# Nanobody mutations against a lactococcin 972 family bacteriocin

Target, a lactococcin 972 family bacteriocin from Lactobacillales (possibly one domain of the protein): MKKSAKVALLASLLSIGLFQSSVSAVTVTKSYRYDWNTVWEYSTNYHDHQYAWIPSWSRYEGYSEYKVDSGWNYDRYEVINYYSGGY

Starting nanobody (VHH): QVQLQQSGGGLVQAGGSLRLSCAASGRIFSNYSMGWFRQAPGKEREFVGGIDSYGGLTTYADSVRGRFTISRDDAKATVYLQMNSLKPEDTAVYYCATNPRPHFYRDAEDYKIWGQGTQVTVSS

A model of the two together, with the target as the first chain:
Amino acid sequence: MKKSAKVALLASLLSIGLFQSSVSAVTVTKSYRYDWNTVWEYSTNYHDHQYAWIPSWSRYEGYSEYKVDSGWNYDRYEVINYYSGGY
Amino acid sequence: QVQLQQSGGGLVQAGGSLRLSCAASGRIFSNYSMGWFRQAPGKEREFVGGIDSYGGLTTYADSVRGRFTISRDDAKATVYLQMNSLKPEDTAVYYCATNPRPHFYRDAEDYKIWGQGTQVTVSS
């Protein structure tokens, strides 16, 4: 008795097709790295940018940061941005 | 080395608007992020909103979102807090704070450089 499985599959396909619509999207910076000069206390050397494509109604919610490397006069951080509404 | 001078406060009726200014003295303001805080009598200092130096991203406390807007003018080394649709519960001393990181802090304890404070009073 496989009738219910065919009906569920058909209904699932119709639901998917009825709700497909265009989504307005923007490119945002998801993450990047920078160096903190530990001697003179300033930020420099922004690099390793990663981008994401998210809905245009998303809003910036904040960030986290992690030390990923260090040198004799710097600490290197990775910053991860968080957005609500899509990512 | 960086010093912050605030201006723009005062008394306003509920529903009114004010713009606060926070002007920095210093050479590389464009590398400094900014936070806005407020403190009502008998309460702890609370985060109002912030603006990153890198990318110019802003965020706001839920209590002010949609009513307050932060902007910056790097040529004038100034950050603004535009406050619209003011309510009596917005009455507080408002403070700006800055740091030389690309992102703002939500916790006041993480800032070492503060403006002097500006009183905002919203009458009903």
């Amino acid at each position: 008795m496989k009738k219910s499985a065919k009906v569920a599959l058909l209904a699932s396909l119709l639901s998917i097709g009825l709700f497909q619509s265009s989504v307005s999207a923007v490119t945002v910076t998801k993450s990047y790295r920078y160096d903190w000069n530990t001697v003179w206390e300033y930020s420099t050397n922004y690099h390793d940018h990663q981008y994401a494509w998210i809905p245009s109604w998303s809003r910036y919610e904040g960030y986290s940061e992690y030390k990923v490397d260090s040198g004799w006069n710097y600490d290197r951080y990775e910053v991860i941005n968080y957005y609500s509404g899509g990512y | 080395q960086v010093q912050l001078q605030q201006s723009g406060g005062g008394l306003v009726q509920a529903g009114g608007s004010l713009r606060l200014s926070c002007a920095a003295s210093g050479r590389i303001f464009s590398n400094y992020s900014m936070g806005w805080f407020r403190q009502a009598p008998g309460k702890e200092r609370e985060f109002v909103g912030g603006i990153d130096s890198y990318g110019g991203l802003t965020t706001y406390a839920d209590s002010v979102r949609g009513r307050f807007t932060i902007s910056r003018d790097d040529a004038k080394a100034t950050v603004y807090l535009q406050m619209n649709s003011l309510k009596p519960e917005d009455t507080a001393v408002y403070y700006c704070a800055t740091n030389p990181r690309p992102h703002f802090y939500r916790d006041a304890e993480d800032y070492k450089i503060w403006g002097q404070g500006t009183q905002v009073t919203v009458s009903s």

The site was rich in aromatic side chains. It spanned strands carrying the target's Tyr32, Tyr34, Trp36, Ser43, Tyr63 and Glu65, and loops carrying Tyr46, His49, Arg59 and Tyr60. The starting nanobody met it through CDR2 and CDR3, while its framework Arg65 lay close to the target's like-charged Arg59. Residues are numbered sequentially along each chain, not by an antibody scheme.

All structures and effects on binding described here were computed, not measured. Each mutant was built on and compared with the template, meaning the best design up to that point, which at first was the starting nanobody.

## Pro102→Glu/Tyr105→Trp

This pair of CDR3 mutations was predicted to impair binding. In the template, Pro102 nestled against the target's Tyr32, Tyr34 and Tyr46, whereas Tyr105 only grazed the target's Tyr63. The mutant could not be placed reliably, so its contacts were unknown. A carboxylate is probably a poor substitute for a nonpolar ring among tyrosines, but the bulkier tryptophan may also have contributed.

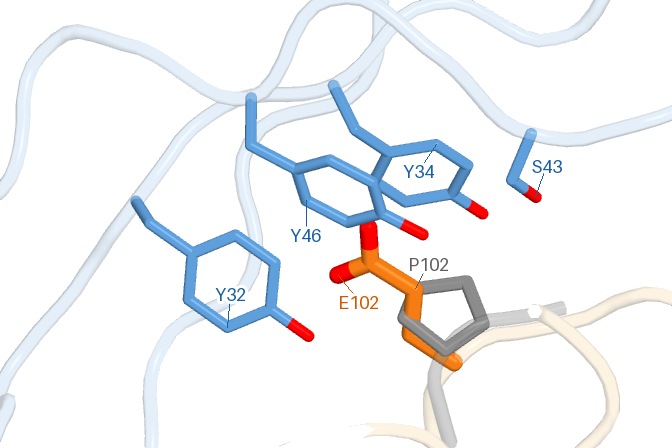
Pro102→Glu overlaid on the template's pose near the target's Tyr32, Tyr34 and Tyr46, with the old side chain in gray, the new one in orange and target residues in blue. Each close-up shows one of several predicted models, with close polar atoms joined by dashes; a bond that most other predictions lack is treated as absent in the text.

## Thr59→Gly/Arg101→Gln

A much weaker binder was expected from these mutations. Thr59 in CDR2 had donated or accepted a hydrogen bond at the backbone of the target's Tyr60, and Arg101 in CDR3 had hydrogen-bonded to the target's Tyr34 while lying against Trp36. No dependable binding mode emerged. Glycine has no side chain and glutamine lacks arginine's reach and charge, so either loss could have mattered.

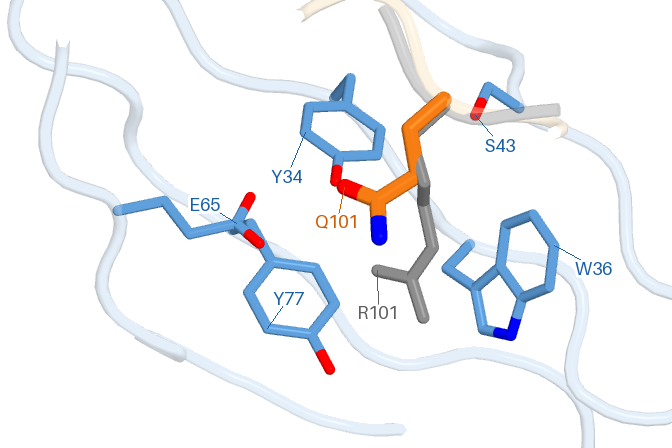
Arg101→Gln overlaid on the template's pose, with the target's Tyr34, Trp36 and Glu65.

## Pro102→Ser

On its own, Pro102→Ser was computed to be highly unfavorable. The model gave no trustworthy complex, but the result could be assigned to this one position. Proline both restrains the backbone and offers a ring that sits well against aromatic faces. Small, polar serine does neither, and it probably failed to fill the space among the target's Tyr32, Tyr34 and Tyr46.

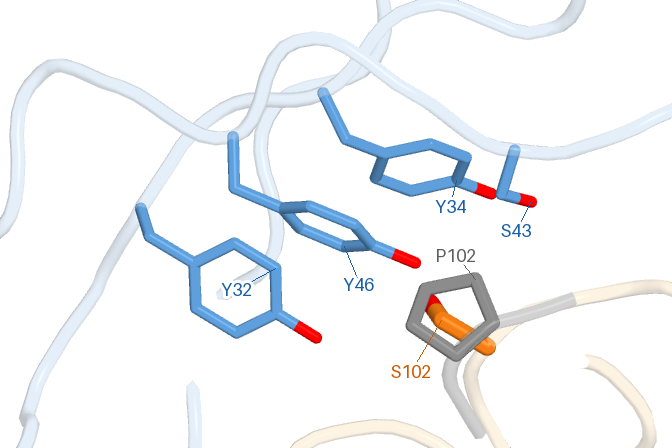
Pro102→Ser beside the target's Tyr32, Tyr34 and Tyr46.

## Tyr54→Phe/Pro102→Leu

Together these mutations were predicted to be severely damaging. Tyr54 in CDR2 had rested against the target's Tyr32, Tyr46 and His49 and hydrogen-bonded to His49, a bond that phenylalanine cannot make. Leucine kept position 102 nonpolar but gave up proline's compact shape and rigidity. The mutant's placement was uncertain. Hydrophobicity alone may not have sufficed at this patch, although the two effects could not be separated.

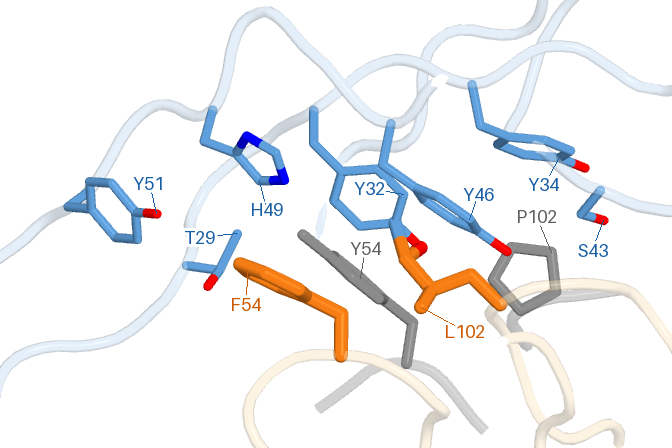
Tyr54→Phe/Pro102→Leu with the target's Tyr32, Tyr34, Tyr46 and His49.

## Leu57→Met/Phe104→Glu

The prediction for this mutant was impaired binding. In CDR2, Met57 kept leucine's contact with the target's Tyr60 and also reached Tyr83. In CDR3, Glu104 retained phenylalanine's contact with the target's Tyr60 and its backbone hydrogen bond to Tyr63, adding a hydrogen bond to Tyr60 and packing against Tyr63. The binder's Lys112 gained a salt bridge to the target's Glu41, and its Thr59 came to rest against Tyr60.

Against these gains, the binder's Asp52 lost its hydrogen bond to the target's Tyr60, and its Thr59 and Arg106 lost theirs to the backbone of Tyr60 and Glu61, respectively. Placing a charge where an aromatic ring had been may also have been costly, though neither mutation was tested alone.

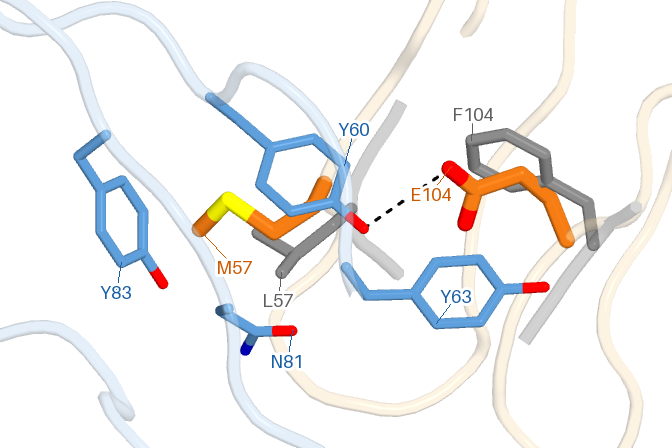
Leu57→Met/Phe104→Glu with the target's Tyr60, Tyr63 and Tyr83.

## Tyr54→Leu

Leucine at position 54 was computed to be unfavorable. It still touched the target's Tyr32 and Tyr46, but both the packing and the hydrogen bond with His49 disappeared, as did the bond from the binder's Asp52 to the target's Tyr60. This suggested that tyrosine's length and hydroxyl let it engage a polar neighbor that a shorter aliphatic group could not.

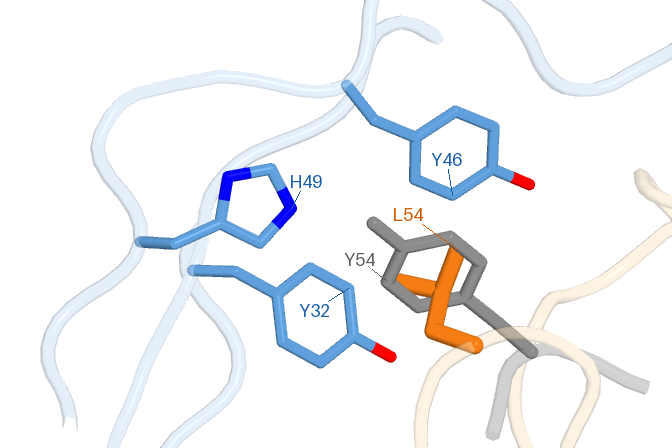
Tyr54→Leu beside the target's Tyr32, Tyr46 and His49.

## Arg101→Gln/Tyr105→Phe

These CDR3 mutations were predicted to impair binding greatly, and no reliable pose was found. Phenylalanine removed only a hydroxyl from a residue that scarcely met the target's Tyr63, whereas glutamine replaced the arginine that engaged the target's Tyr34 and Trp36. With Arg101→Gln now present in two poorly performing mutants, it was the likelier cause.

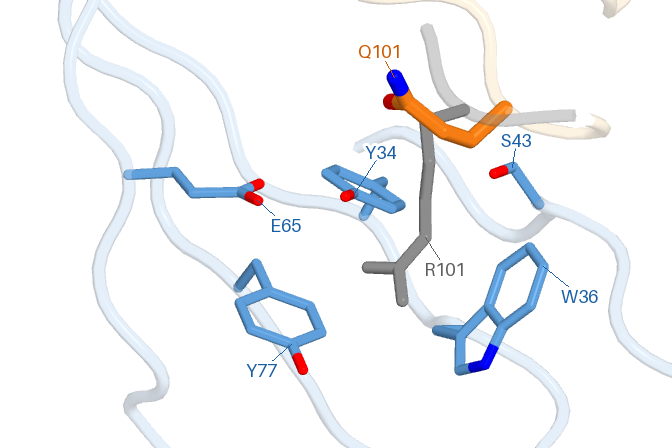
Arg101→Gln superimposed on the template's pose near the target's Tyr34, Trp36 and Glu65.

## Arg101→Glu

The charge reversal alone was expected to give a far weaker binder. Although the mutant had no credible pose, it showed that changing this residue was enough for a large predicted loss. Arginine's flat, positive guanidinium group can lie on a ring such as the target's Trp36 while donating a hydrogen bond to Tyr34. Glutamate, like glutamine, is shorter and cannot make a cation–π interaction, which may explain the results with both.

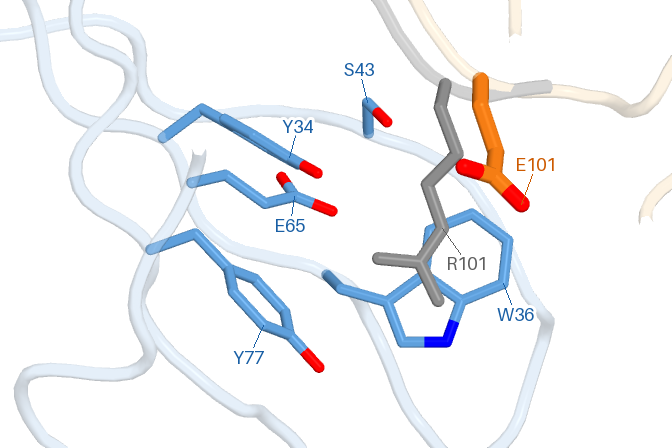
Arg101→Glu overlaid on the template's pose, with the target's Tyr34, Trp36 and Glu65.

## Tyr54→Gly/Tyr105→Ala

Removing both aromatic side chains was predicted to be damaging. The resulting complex was too uncertain to interpret. Glycine left nothing to set against the target's Tyr32, Tyr46 and His49, in keeping with the loss predicted for leucine at position 54. Alanine at 105 gave up little direct contact, but an effect on the shape of CDR3 could not be excluded.

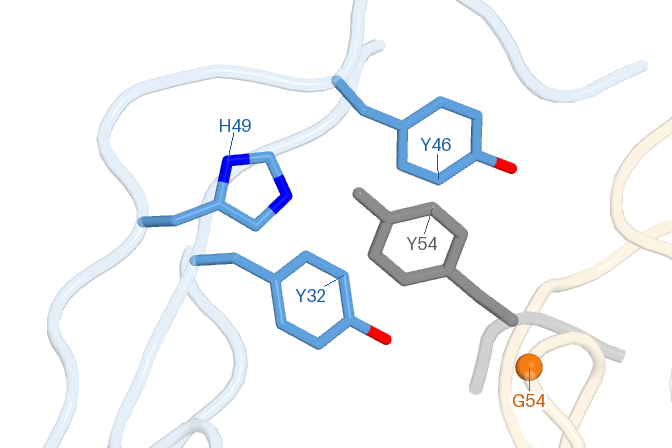
Tyr54→Gly with the target's Tyr32, Tyr46 and His49.

## Pro100→Arg

Arginine at this CDR3 position was computed to be unfavorable. Pro100 had leaned on the target's Trp36 and made a backbone hydrogen bond to Ser43, and the mutant could not be docked with any certainty. Arginine can pair well with tryptophan, so the loss may have come from its bulk or from loosening a backbone that proline had held in position.

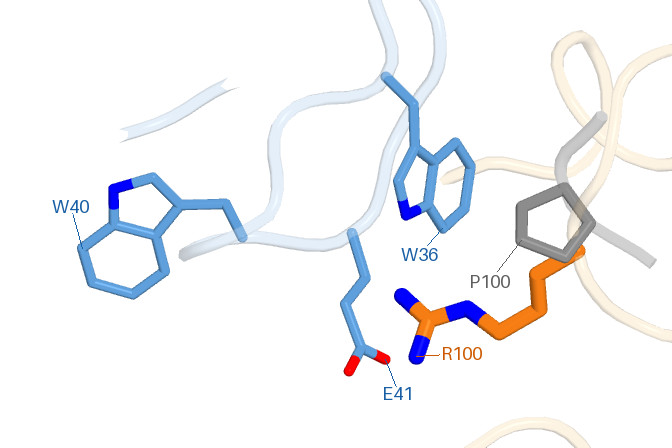
Pro100→Arg near the target's Trp36, Trp40 and Glu41.

## Asn99→Tyr/Asp110→Ala

A weaker binder was expected from this CDR3 pair. Neither original residue touched the target consistently, and the mutant had no well-defined pose, so contacts offered no explanation. An indirect change in loop conformation was one possibility.

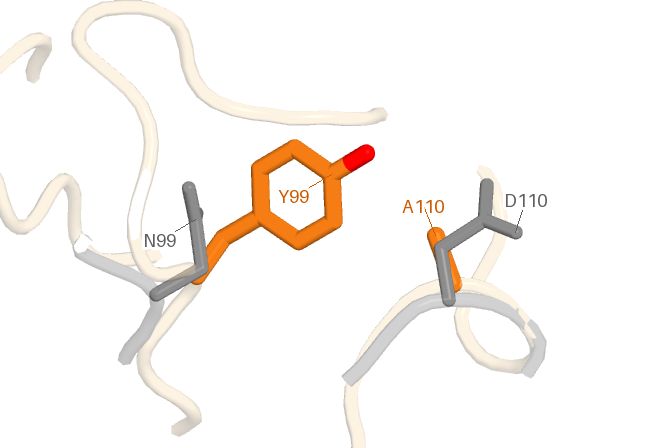
Asn99→Tyr/Asp110→Ala, with no target residue near enough to be drawn.

## Phe104→Trp

Tryptophan at position 104 was predicted to improve binding, and this mutant became the template. It preserved the packing against the target's Tyr60 and the backbone hydrogen bond to Tyr63, while adding a hydrogen bond to Tyr60 and packing against Tyr63. The binder's Leu57 also reached the target's Asn81. The binder's Asp52 and Thr59 lost their hydrogen bonds to the target's Tyr60, and its Arg65 no longer pressed against the target's Arg59.

Glutamate at 104 had made the same kinds of contact in a mutant predicted to be weaker. The advantage therefore probably came from forming them with a broad, uncharged ring that also carries a hydrogen-bond donor.

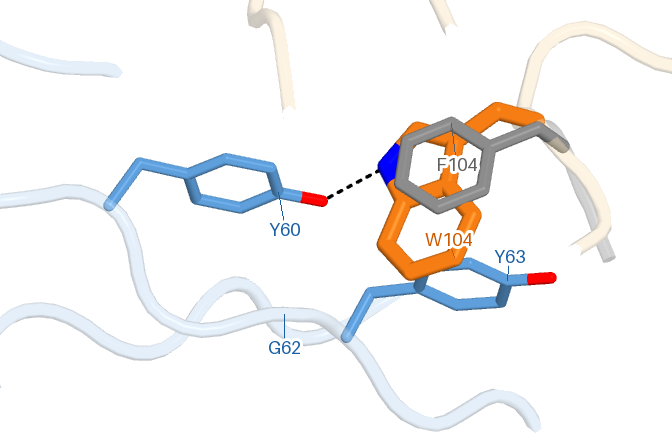
Phe104→Trp with the target's Tyr60, Gly62 and Tyr63.

## Tyr105→Arg

On the Trp104 template, this mutation was predicted to impair binding. Tyr105 had only brushed the target's Tyr63 and Glu65, while arginine formed a salt bridge with Glu65. The contacts did not explain the loss, though a salt bridge may fail to repay the cost of desolvating its charges and ordering a flexible side chain.

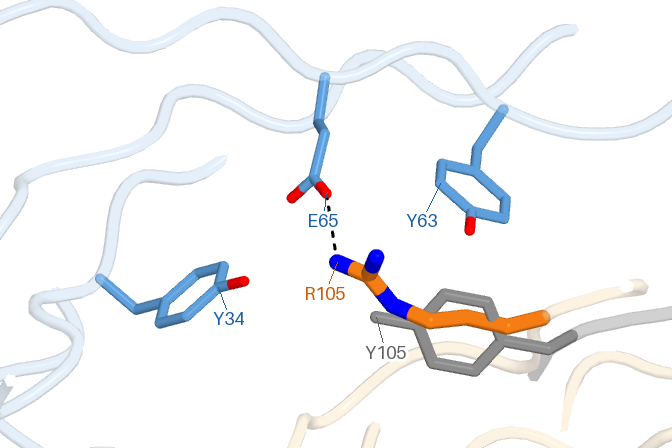
Tyr105→Arg near the target's Tyr34, Tyr63 and Glu65.

## Thr59→Asn/Arg101→Thr

This combination was computed to be strongly unfavorable and yielded no convincing complex. By now the binder's Thr59 had only marginal contact with the target's Tyr60, but Arg101 still engaged the target's Tyr34 and Trp36. Threonine is far too short to reproduce those interactions, so position 101 was again the probable source, although its mutation was not isolated.

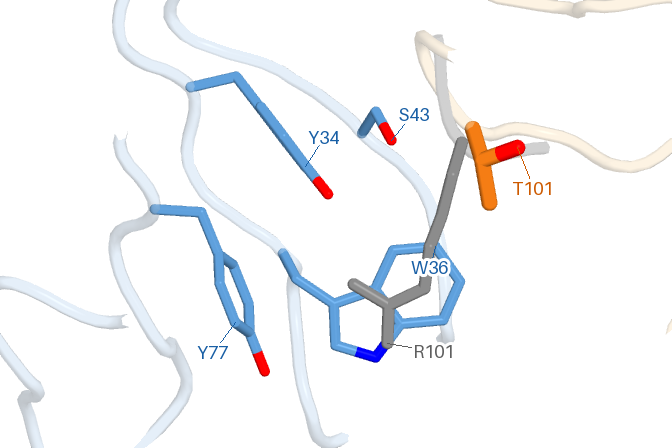
Arg101→Thr laid over the template's pose, with the target's Tyr34, Trp36 and Ser43.

## Gly55→Leu/Tyr105→Arg

This mutant was expected to be a stronger binder, and both mutations passed into the template. Gly55 in CDR2 had made no lasting contact, whereas leucine settled against the target's Thr29 and Tyr32. Arg105 again bridged to the target's Glu65. The binder's His103 and Trp104 gained packing with the target's Val79 and Gly62, respectively. Lost were the packing of the binder's Tyr54 and Leu57 with the target's His49 and Asn81, and the hydrogen bond from His103 to the target's Tyr34.

Because Tyr105→Arg alone had been unfavorable on the same template, the gain most likely depended on leucine covering an unused nonpolar patch. Whether arginine helped in its company remained unknown.

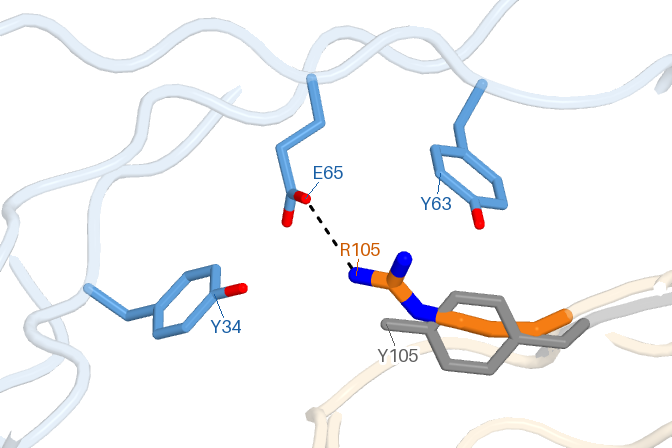
Tyr105→Arg as modelled in the double mutant, with the target's Tyr34, Tyr63 and Glu65.

## Leu55→His

Histidine at position 55 was predicted to be very damaging. It still touched the target's Thr29 and Tyr32 and added a hydrogen bond to Thr29, while the binder's Tyr54 and His103 regained their contacts with the target's His49 and Tyr34. These gains did not account for the outcome. The patch may simply have suited an aliphatic side chain better than a polar ring that is costly to take out of water.

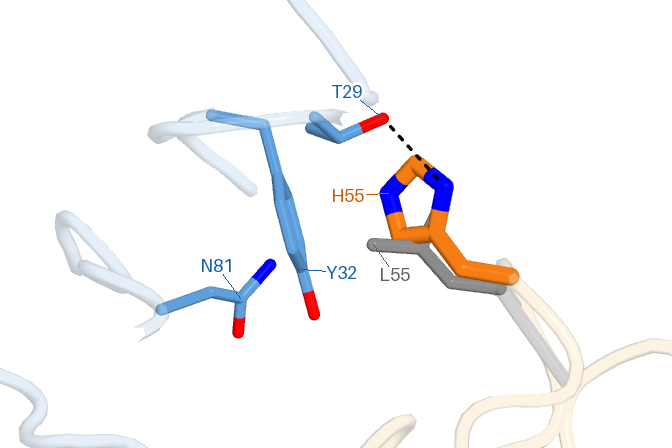
Leu55→His beside the target's Thr29, Tyr32 and Asn81.

## Ile28→Thr/Asp110→Lys

These mutations, in CDR1 and CDR3 respectively, were predicted to be advantageous and were carried into the template. Neither position had steady contact with the target before or after, and the binder's Trp104 lost its packing against the target's Gly62. Contacts thus left the gain unexplained. Added positive charge might have complemented the target's glutamates from a distance, but neither mutation could be credited individually.

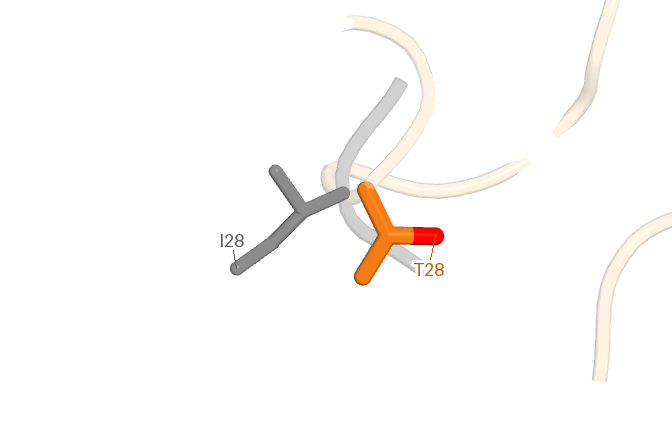
Ile28→Thr, with no target residue close enough to appear.

## Tyr54→Phe/His103→Met

Binding was predicted to be heavily impaired in this mutant. Phe54 lay against the target's Tyr32, Tyr46 and His49 but could not hydrogen-bond to His49. In this template, His103 in CDR3 hydrogen-bonded to the target's Tyr34, Tyr63 and Glu65, and methionine kept only packing with Tyr63 and Val79. The binder's Arg101 also lost hold of the target's Tyr34, and Pro102 of Tyr32, although Trp104 regained its contact with the target's Gly62.

The polar network around His103 appeared to support its neighbors as well. However, Tyr54→Phe had also been part of an earlier large predicted loss, so it may have shared responsibility.

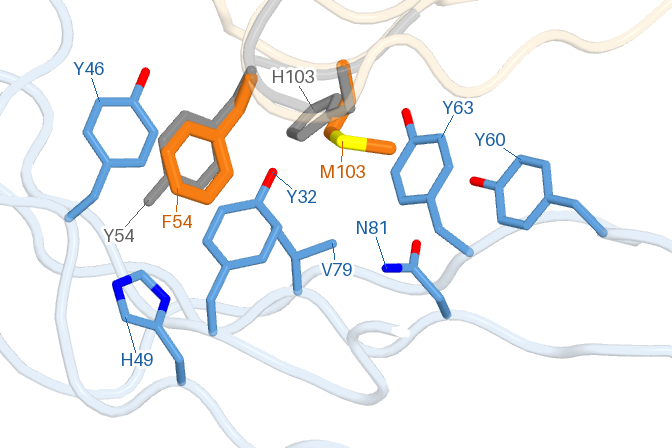
Tyr54→Phe/His103→Met with the target's Tyr32, Tyr46, His49, Tyr63 and Val79.

## Thr58→Tyr

This CDR2 mutation was computed to be unfavorable, and the template was kept. Threonine and tyrosine alike made only glancing contact with the target's Tyr60. The larger ring added no useful interaction, and the contacts gave no reason for the decline.

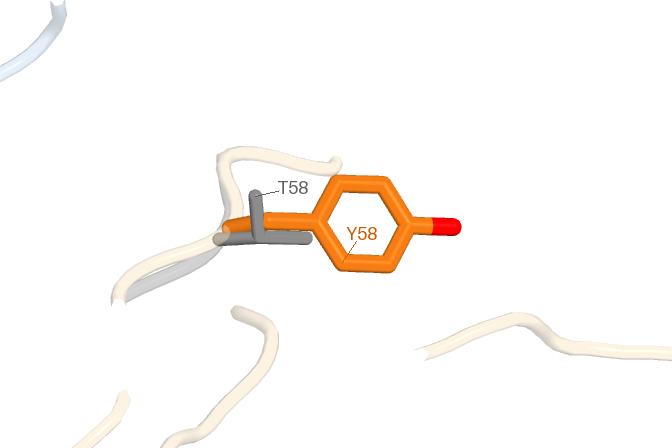
Thr58→Tyr, with no target residue close enough to be drawn.

## The final design

The overall best design carried Ile28→Thr/Gly55→Leu/Phe104→Trp/Tyr105→Arg/Asp110→Lys. It was expected to be a much stronger binder than the starting nanobody, and its interface was modelled with confidence. That interface included a salt bridge from the binder's Lys112 to the target's Glu41, while the binder's Arg65 remained near the target's Arg59.

Final sequence: QVQLQQSGGGLVQAGGSLRLSCAASGRTFSNYSMGWFRQAPGKEREFVGGIDSYLGLTTYADSVRGRFTISRDDAKATVYLQMNSLKPEDTAVYYCATNPRPHWRRDAEKYKIWGQGTQVTVSS

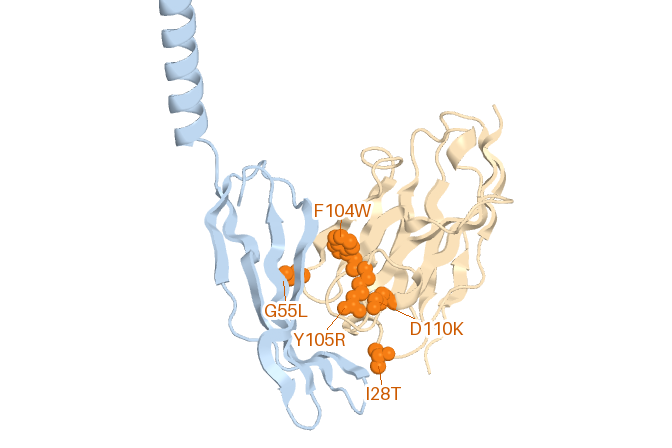
The whole final complex, with the target in pale blue, the binder in pale orange and side chains that differ from the start as orange spheres.

## What the predictions favored

The predictions favored a CDR3 that matched the target's aromatic surface with rings and well-placed hydrogen bonds. Its core was proline at 100 against the target's Trp36, arginine at 101 spanning Tyr34 and Trp36, and proline at 102 among Tyr32, Tyr34 and Tyr46. Tryptophan was preferred at 104, beside the target's Tyr60 and Tyr63. Histidine at 103 also appeared worth keeping for its bonds to the target's Tyr34, Tyr63 and Glu65, though it was never changed alone.

In CDR2, the predictions favored tyrosine at 54, able to reach the target's His49, and aliphatic leucine at 55 against the target's Thr29 and Tyr32. Thr28 and Lys110 were supported only as a pair, and Arg105 only alongside Leu55.

The mutations to avoid were those that replaced Arg101 or either proline, took the ring or hydroxyl from Tyr54, or put a polar ring at 55. An extra hydrogen bond or salt bridge was not enough by itself to improve predicted binding, and the clearest gains came from extending nonpolar contact while leaving the core intact.